Q: Which surface of the target does this binder cover?

A: The target is a Rho termination factor N-terminal domain-containing protein from Treponema, possibly just one domain of it. The 77-residue minibinder lies along an exposed strand edge and covers the neighbouring loops, a second strand and a helical patch.

Q: Here is the target sequence: MSKKYVVAEGFAFTSGGIILNEGDEITAENFGGNEDVFKAAIADKKIVESSELADEKKEDDKSSGKNPLEKLNKKELEDLAAKLNLETEGKKKEEIFASVKSFIGEYISKSAEASDEQIKEFAVIFGVEVEGKTKAEIVAALNELQK

And here is the starting binder: SNRTRNLVLALDKSGLKKDTDVNVIITDKDGNATTYPVFVSAKDPIVLLEGIDLPPDATRIETRFVKTGDVIITDLN

Predicted complex (target, then binder):
Amino acid sequence: MSKKYVVAEGFAFTSGGIILNEGDEITAENFGGNEDVFKAAIADKKIVESSELADEKKEDDKSSGKNPLEKLNKKELEDLAAKLNLETEGKKKEEIFASVKSFIGEYISKSAEASDEQIKEFAVIFGVEVEGKTKAEIVAALNELQK
Amino acid sequence: SNRTRNLVLALDKSGLKKDTDVNVIITDKDGNATTYPVFVSAKDPIVLLEGIDLPPDATRIETRFVKTGDVIITDLN
Repeated sequence: MSKKYVVAEGFAFTSGGIILNEGDEITAENFGGNEDVFKAAIADKKIVESSELADEKKEDDKSSGKNPLEKLNKKELEDLAAKLNLETEGKKKEEIFASVKSFIGEYISKSAEASDEQIKEFAVIFGVEVEGKTKAEIVAALNELQK
Repeated sequence: SNRTRNLVLALDKSGLKKDTDVNVIITDKDGNATTYPVFVSAKDPIVLLEGIDLPPDATRIETRFVKTGDVIITDLN
């Protein structure tokens, strides 16, 4: 793969009315194709290879928050799956995630048979707020997690 | 970001025919503006301007070319 460069922590770049914040991808095209200026910024540590910053930028913010389970790191997701007796050995994060979603969907399909207490205990595993909520509200919140 | 950052401004030489003064104006959410006067040499192909603090509550960056009156507006929200 070609190298990817990002704006270094503590810096912001602007050119031509565009702002690039730390962690945003930046290329020589942002400098009108001027490779000398781009390389100088790299040498000054204002721009870094994404491998140096990408590990620290694995955390998603609210732009990736369409499913709260996607915010979990690998360890947290493995711990969650273990509570559900789902296999995690040898699986990628995305595969474990799919298994967790499928498990939630199967539970929802049977939720009419669950007591209020059973559904609250299940929902708490996923960090869903249960206090003061009806069964229907809890099921709706669980359904958002399986999307 | 929720912190002050170092702003790096890249000025493309294609619009610069002579040495010129540039005012970089940073406006916060309350409308308070801070102006950074900068000298730009026409001999440089692109100028990287440092030493400009971009506070977390900044809403606008204006780059004003004093001689030509040209303005580049960067809205931050």

How are the swaps judged?

A: All structures, and all gains, losses or ties in binding, are computed rather than measured. Each round is compared with the template, the best design so far.

Q: What does R5M/V8R do to the starting binder?

A: Computed binding goes down sharply. In the template, binder Arg5 rests against target Gly10 and hydrogen-bonds to target Asn21. Val8, in the binder's first strand, pairs its backbone with target Ala12 and Thr14 while its side chain meets target Phe13 and Lys46. The variant cannot be placed reliably. A long, positive arginine probably fits poorly beside that lysine, but the two swaps are not separated here.

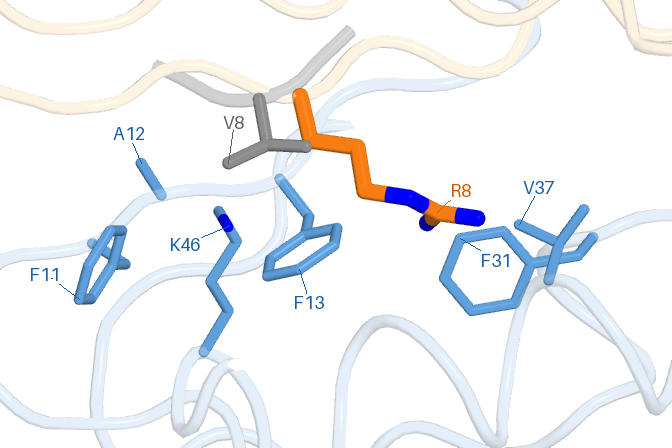
V8R laid onto the template's pose near target Phe13 and Lys46, with the old side chain gray, the new one orange and target residues blue. Here and below, any dashes link polar atoms that lie close in one sampled model; the text counts only contacts that most of the models share.

Q: How about R5F/I61L/I72S?

A: Predicted affinity is lower, and no dependable pose emerges. Phenylalanine cannot offer the side-chain hydrogen bonds of binder Arg5, and serine shrinks binder Ile72, which lay against target Gly16. Binder Ile61 only grazed target Thr14 and Ile19. Any of the three could contribute.

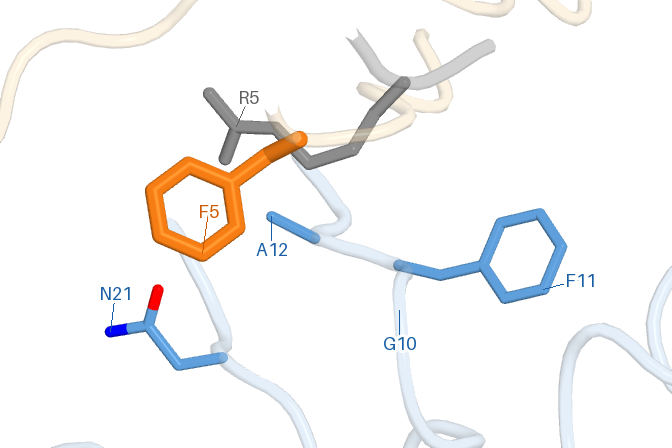
R5F with target Gly10, Phe11, Ala12 and Asn21.

Q: And R5L alone?

A: It is predicted to bind more weakly, so this loop position matters on its own. Where the leucine would sit is uncertain, but a nonpolar side chain presumably gives up the hydrogen bond to target Asn21.

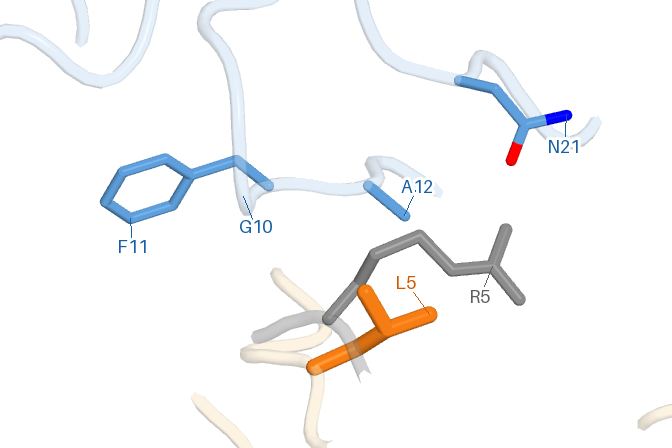
R5L beside target Gly10 and Asn21.

Q: What comes of L7P/E50Q?

A: Predicted binding is much weaker, with no trustworthy model of the complex. Binder Leu7 lies against target Ala12 and Thr14, in the middle of the paired strand. Proline lacks a backbone NH and restricts the chain's shape, so it probably distorts that strand. Glutamine also removes the charge behind the salt bridge from binder Glu50, in a loop, to target Lys46.

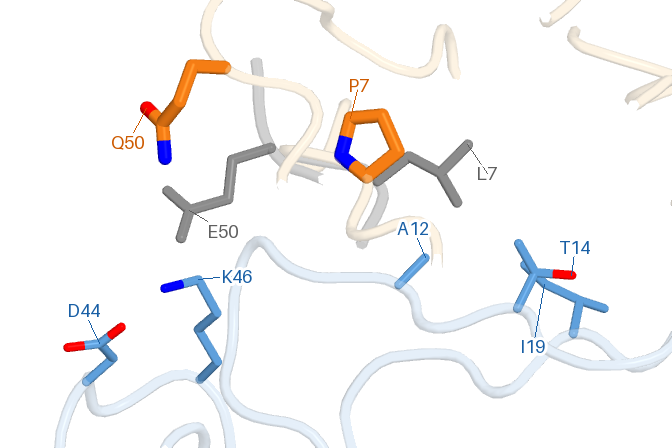
L7P/E50Q laid onto the template's pose, with target Ala12, Thr14, Asp44 and Lys46.

Q: What about N6Q/L7P/L76G?

A: Computed binding goes far down, and the pose is again unresolved. Binder Asn6 made backbone hydrogen bonds to target Gly10 and Ala12 and touched target Phe11; glutamine lengthens its side chain. Glycine removes the side chain with which binder Leu76 covered target Ile19. Proline is the shared suspect with the previous round, though it is not isolated.

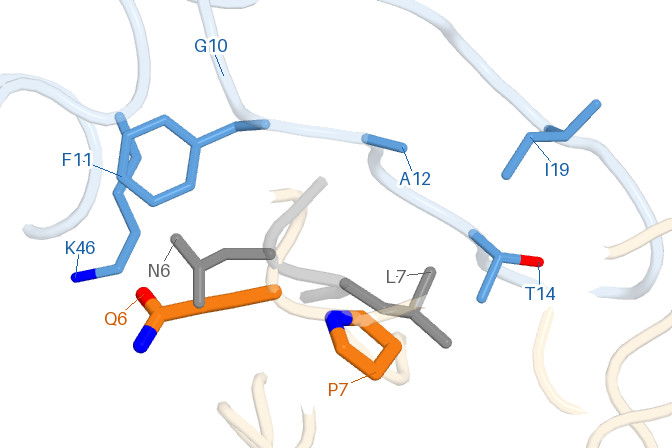
N6Q and L7P overlaid on the template's pose, near target Gly10, Phe11, Ala12 and Thr14.

Q: How does T74V fare?

A: Predicted affinity is about the same, so the template stays. Thr74, in the binder's sixth strand, hydrogen-bonds to target Thr14 and sits against target Gly17, Ile18 and Ile19. Valine keeps the packing without the hydrogen bond, and binder Ile72 loses touch with target Gly16. The similar shape of the two side chains seems to count for more than the hydroxyl.

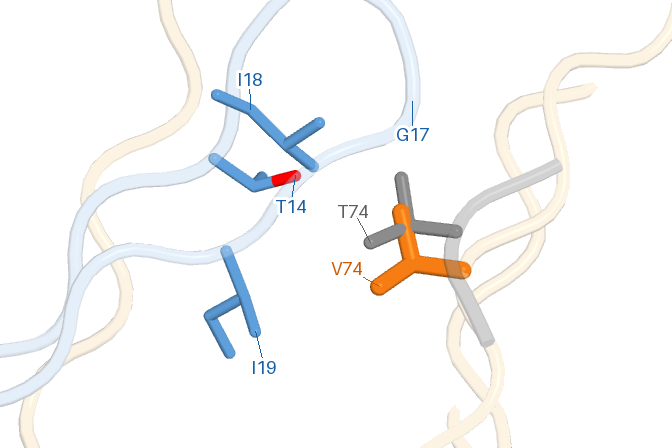
T74V among target Thr14, Gly17, Ile18 and Ile19.

Q: What happens with V8Q/E50T?

A: The variant is predicted to bind far more weakly and has no reliable placement. Glutamine puts a polar group where binder Val8 met target Phe13, and threonine cannot form the salt bridge to target Lys46. Both rounds with a long polar residue at binder position 8 fare badly, suggesting a hydrophobic site, although each includes a second swap.

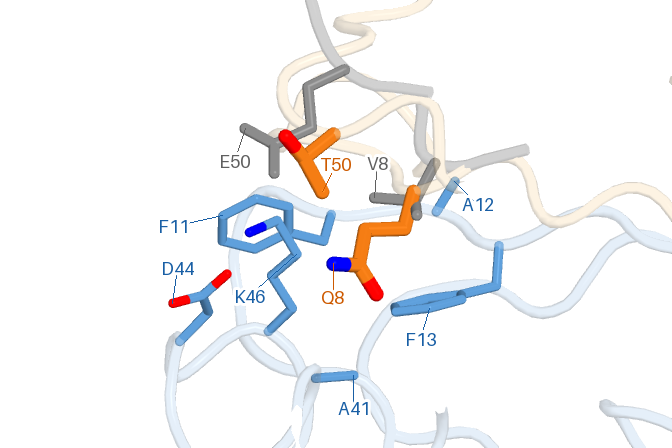
V8Q/E50T laid onto the template's pose, with target Phe13, Asp44 and Lys46.

Q: And L9T?

A: Computed binding is essentially unchanged, and the swap is not kept. Leu9, in the binder's first strand, leans on target Thr14, and the smaller, more polar threonine does the same.

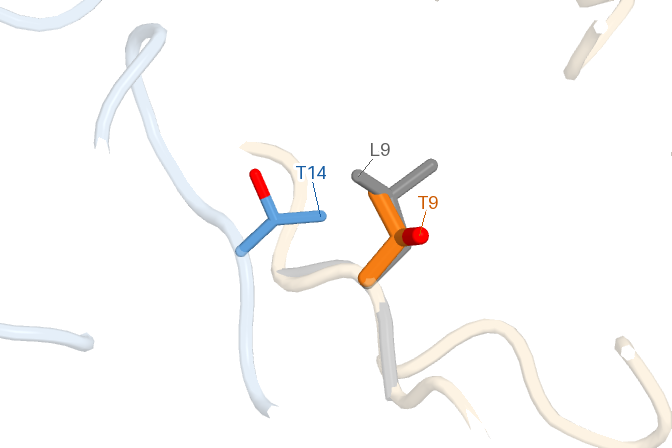
L9T beside target Thr14, with the old binder laid onto the new pose.

Q: What does E50N/L54F/T74E give?

A: Predicted binding is weaker, and the new contacts cannot be assigned. Asparagine removes the charge that paired binder Glu50 with target Lys46. Binder Leu54, in a loop, only brushed target Ala12 and Ile19, and phenylalanine adds bulk there. Glutamate at binder position 74 would bring a charge against target Ile18 and Ile19, plausibly a poor match, but its share of the loss is unknown.

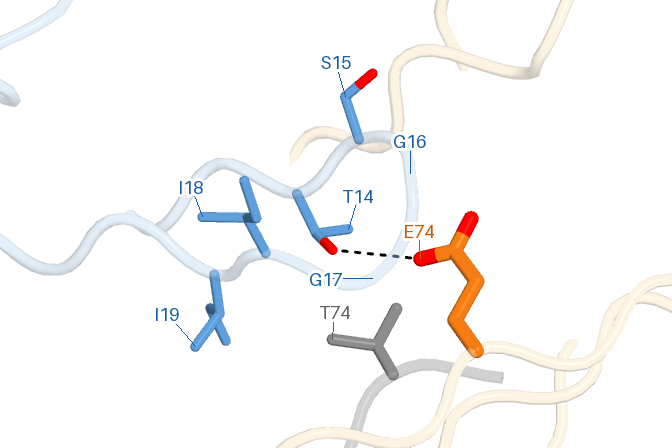
T74E with the target stretch from Thr14 to Ile19.

Q: How about L9V?

A: Predicted affinity is much higher, and this becomes the template. Binder Val9 touches target Thr14 just as leucine did, and binder Ala10 even loses a backbone hydrogen bond to target Ser15, so the contacts do not explain the gain. Valine may steady the paired strand because it is both nonpolar and branched at the beta carbon, a shape that suits strands. Leucine and threonine each have only one of those properties.

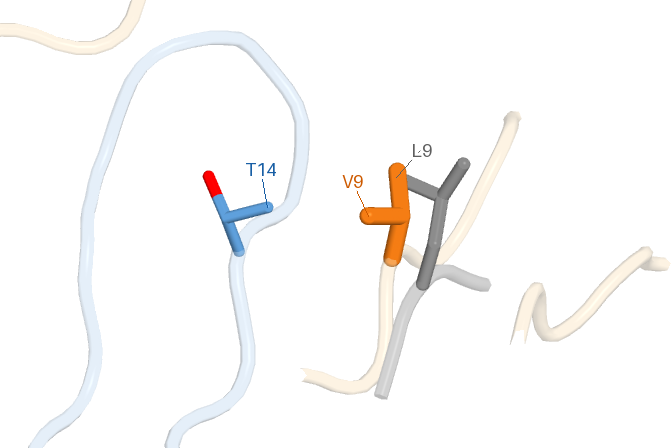
L9V next to target Thr14.

Q: What is the result of R3L/A42S/T74V?

A: Computed binding goes up, and all three swaps enter the template. Binder Arg3 formed salt bridges with target Glu9 and Glu22 in the starting design, but hardly reaches them once Val9 is present. Leucine there makes no lasting contact, nor does either residue at binder loop position 42. Binder Val74 again keeps its packing and gives up the hydrogen bond to target Thr14. Elsewhere, binder Ala10 settles against target Ser15, while binder Ile72 leaves target Gly16. The contacts offer no clear cause, and T74V alone was neutral earlier.

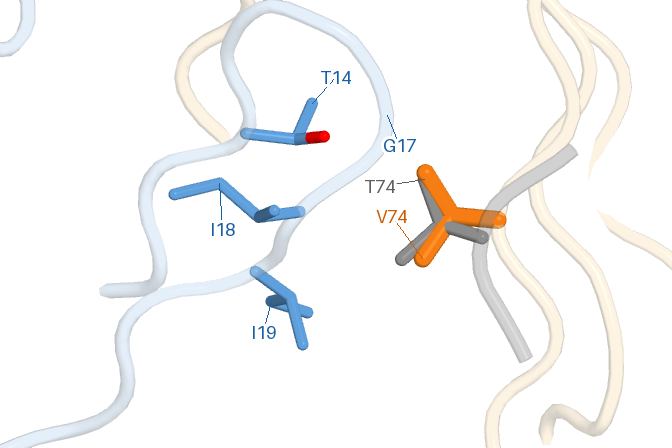
T74V facing target Thr14, Gly17, Ile18 and Ile19.

Q: And V9T?

A: Predicted binding is far weaker, with no convincing pose. Threonine is nearly the shape of the valine that lay against target Thr14, but has a hydroxyl in place of a methyl group. This agrees with the earlier swaps at binder position 9: branching alone seems insufficient without a fully nonpolar side chain.

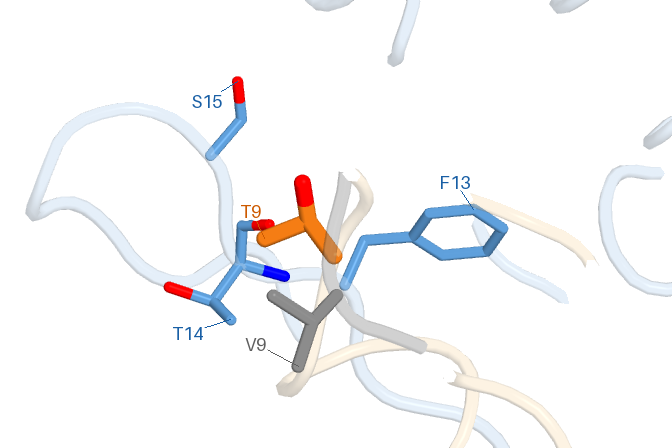
V9T laid onto the template's pose, near target Phe13, Thr14 and Ser15.

Q: What does V8I do?

A: Predicted affinity holds about level, so the template keeps Val8. Isoleucine preserves the backbone bonds to target Ala12 and Thr14 and the contacts with target Phe13 and Lys46, and also reaches target Phe11. There appears to be room for a slightly larger hydrophobic residue, with no evident benefit.

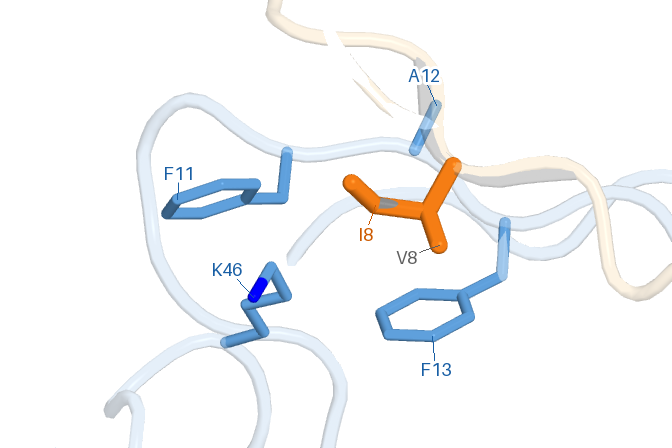
V8I among target Phe11, Ala12, Phe13 and Lys46.

Q: How does L7P/I73Y turn out?

A: Computed binding goes down steeply, leaving the pose uncertain. Binder Ile73 scarcely met target Gly17, whereas binder Leu7 lay directly on target Ala12 and Thr14. The bulky tyrosine may play a part, but every round containing L7P shows a large loss, which points to a disrupted strand.

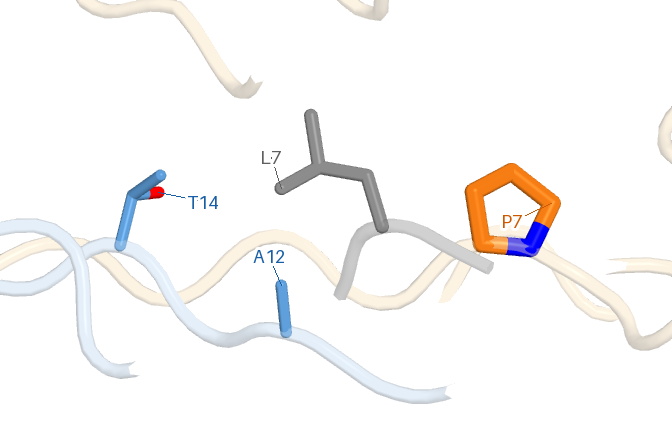
L7P with target Ala12 and Thr14.

Q: What about A10V/I46V/L48I?

A: Predicted binding stays much the same, and the template is unchanged. Like alanine, binder Val10 bonds through its backbone to target Thr14 and touches target Ser15 and Phe31. In the binder's fourth strand, Val46 keeps target Phe31 but no longer reaches target Val37, while Ile48 meets both, as leucine did. These conservative swaps may each be tolerated, or small effects may cancel.

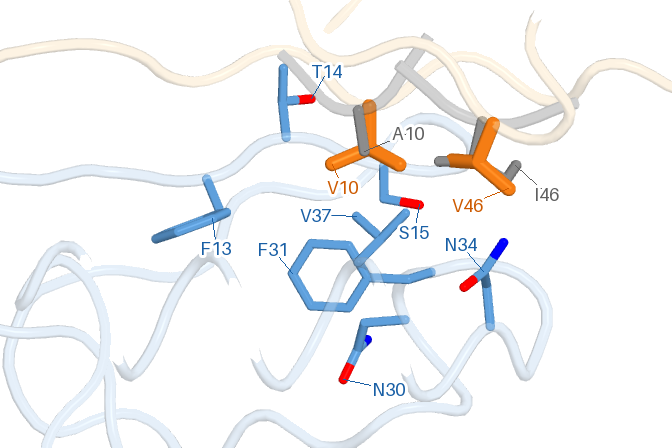
A10V and I46V near target Thr14, Ser15, Phe31 and Val37.

Q: And A10I/V74T?

A: This variant is predicted to bind more tightly and becomes the template. Binder Ile10 retains the backbone bond to target Thr14 and the contacts with target Ser15 and Phe31, and extends to target Phe13, which neither alanine nor valine did. Binder Thr74 regains its hydrogen bond to target Thr14. Binder Ile61 now rests on that same threonine, and binder Ile72 returns to target Gly16. Since T74V alone made little difference, fuller packing against the two aromatic rings is the likelier cause, though A10I is not isolated.

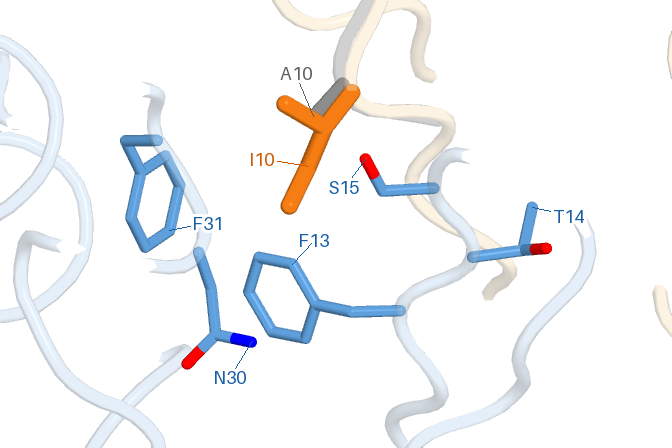
A10I with target Phe13, Thr14, Ser15 and Phe31.

Q: Which design is best overall?

A: The one carrying R3L/L9V/A10I/A42S, with threonine back at position 74. Its predicted affinity is much higher than the starting binder's, and its interface is modelled with confidence.

Its sequence is: SNLTRNLVVILDKSGLKKDTDVNVIITDKDGNATTYPVFVSSKDPIVLLEGIDLPPDATRIETRFVKTGDVIITDLN

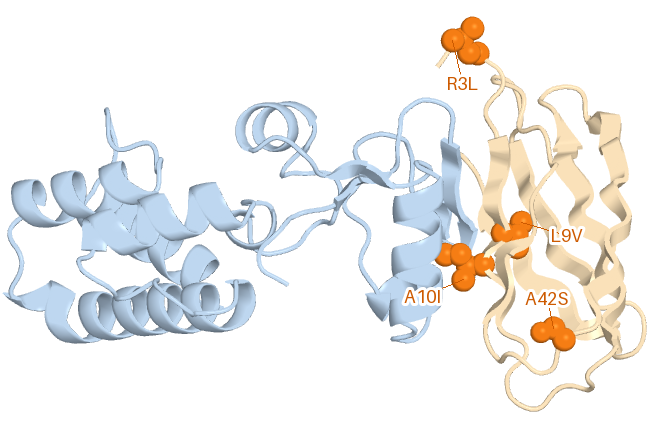
The whole final complex, with the target pale blue, the binder pale orange and the side chains that differ from the start as orange spheres.

Q: So what does this target want from a binder?

A: The predictions favor a regular strand at binder positions 6 to 10, paired by its backbone with target Gly10, Ala12 and Thr14. Along it they favor nonpolar, beta-branched side chains: valine or isoleucine at 8 against target Phe13, valine at 9, which has the clearest support, and probably isoleucine at 10 against target Phe13 and Phe31.

Around that strand, the favored designs keep binder Arg5 for target Asn21, binder Glu50 for target Lys46, and hydrophobic residues at binder positions 46 and 48 over target Phe31 and Val37. Binder position 74 accepts threonine or valine and, with Ile72 and Leu76, covers the target from Gly16 to Ile19.

The predictions argue against leucine or threonine at binder position 9 and against a hydrophobic replacement for Arg5. From combined swaps only, they also disfavor proline at 7, long polar residues at 8, loss of the charge at 50 and glutamate at 74.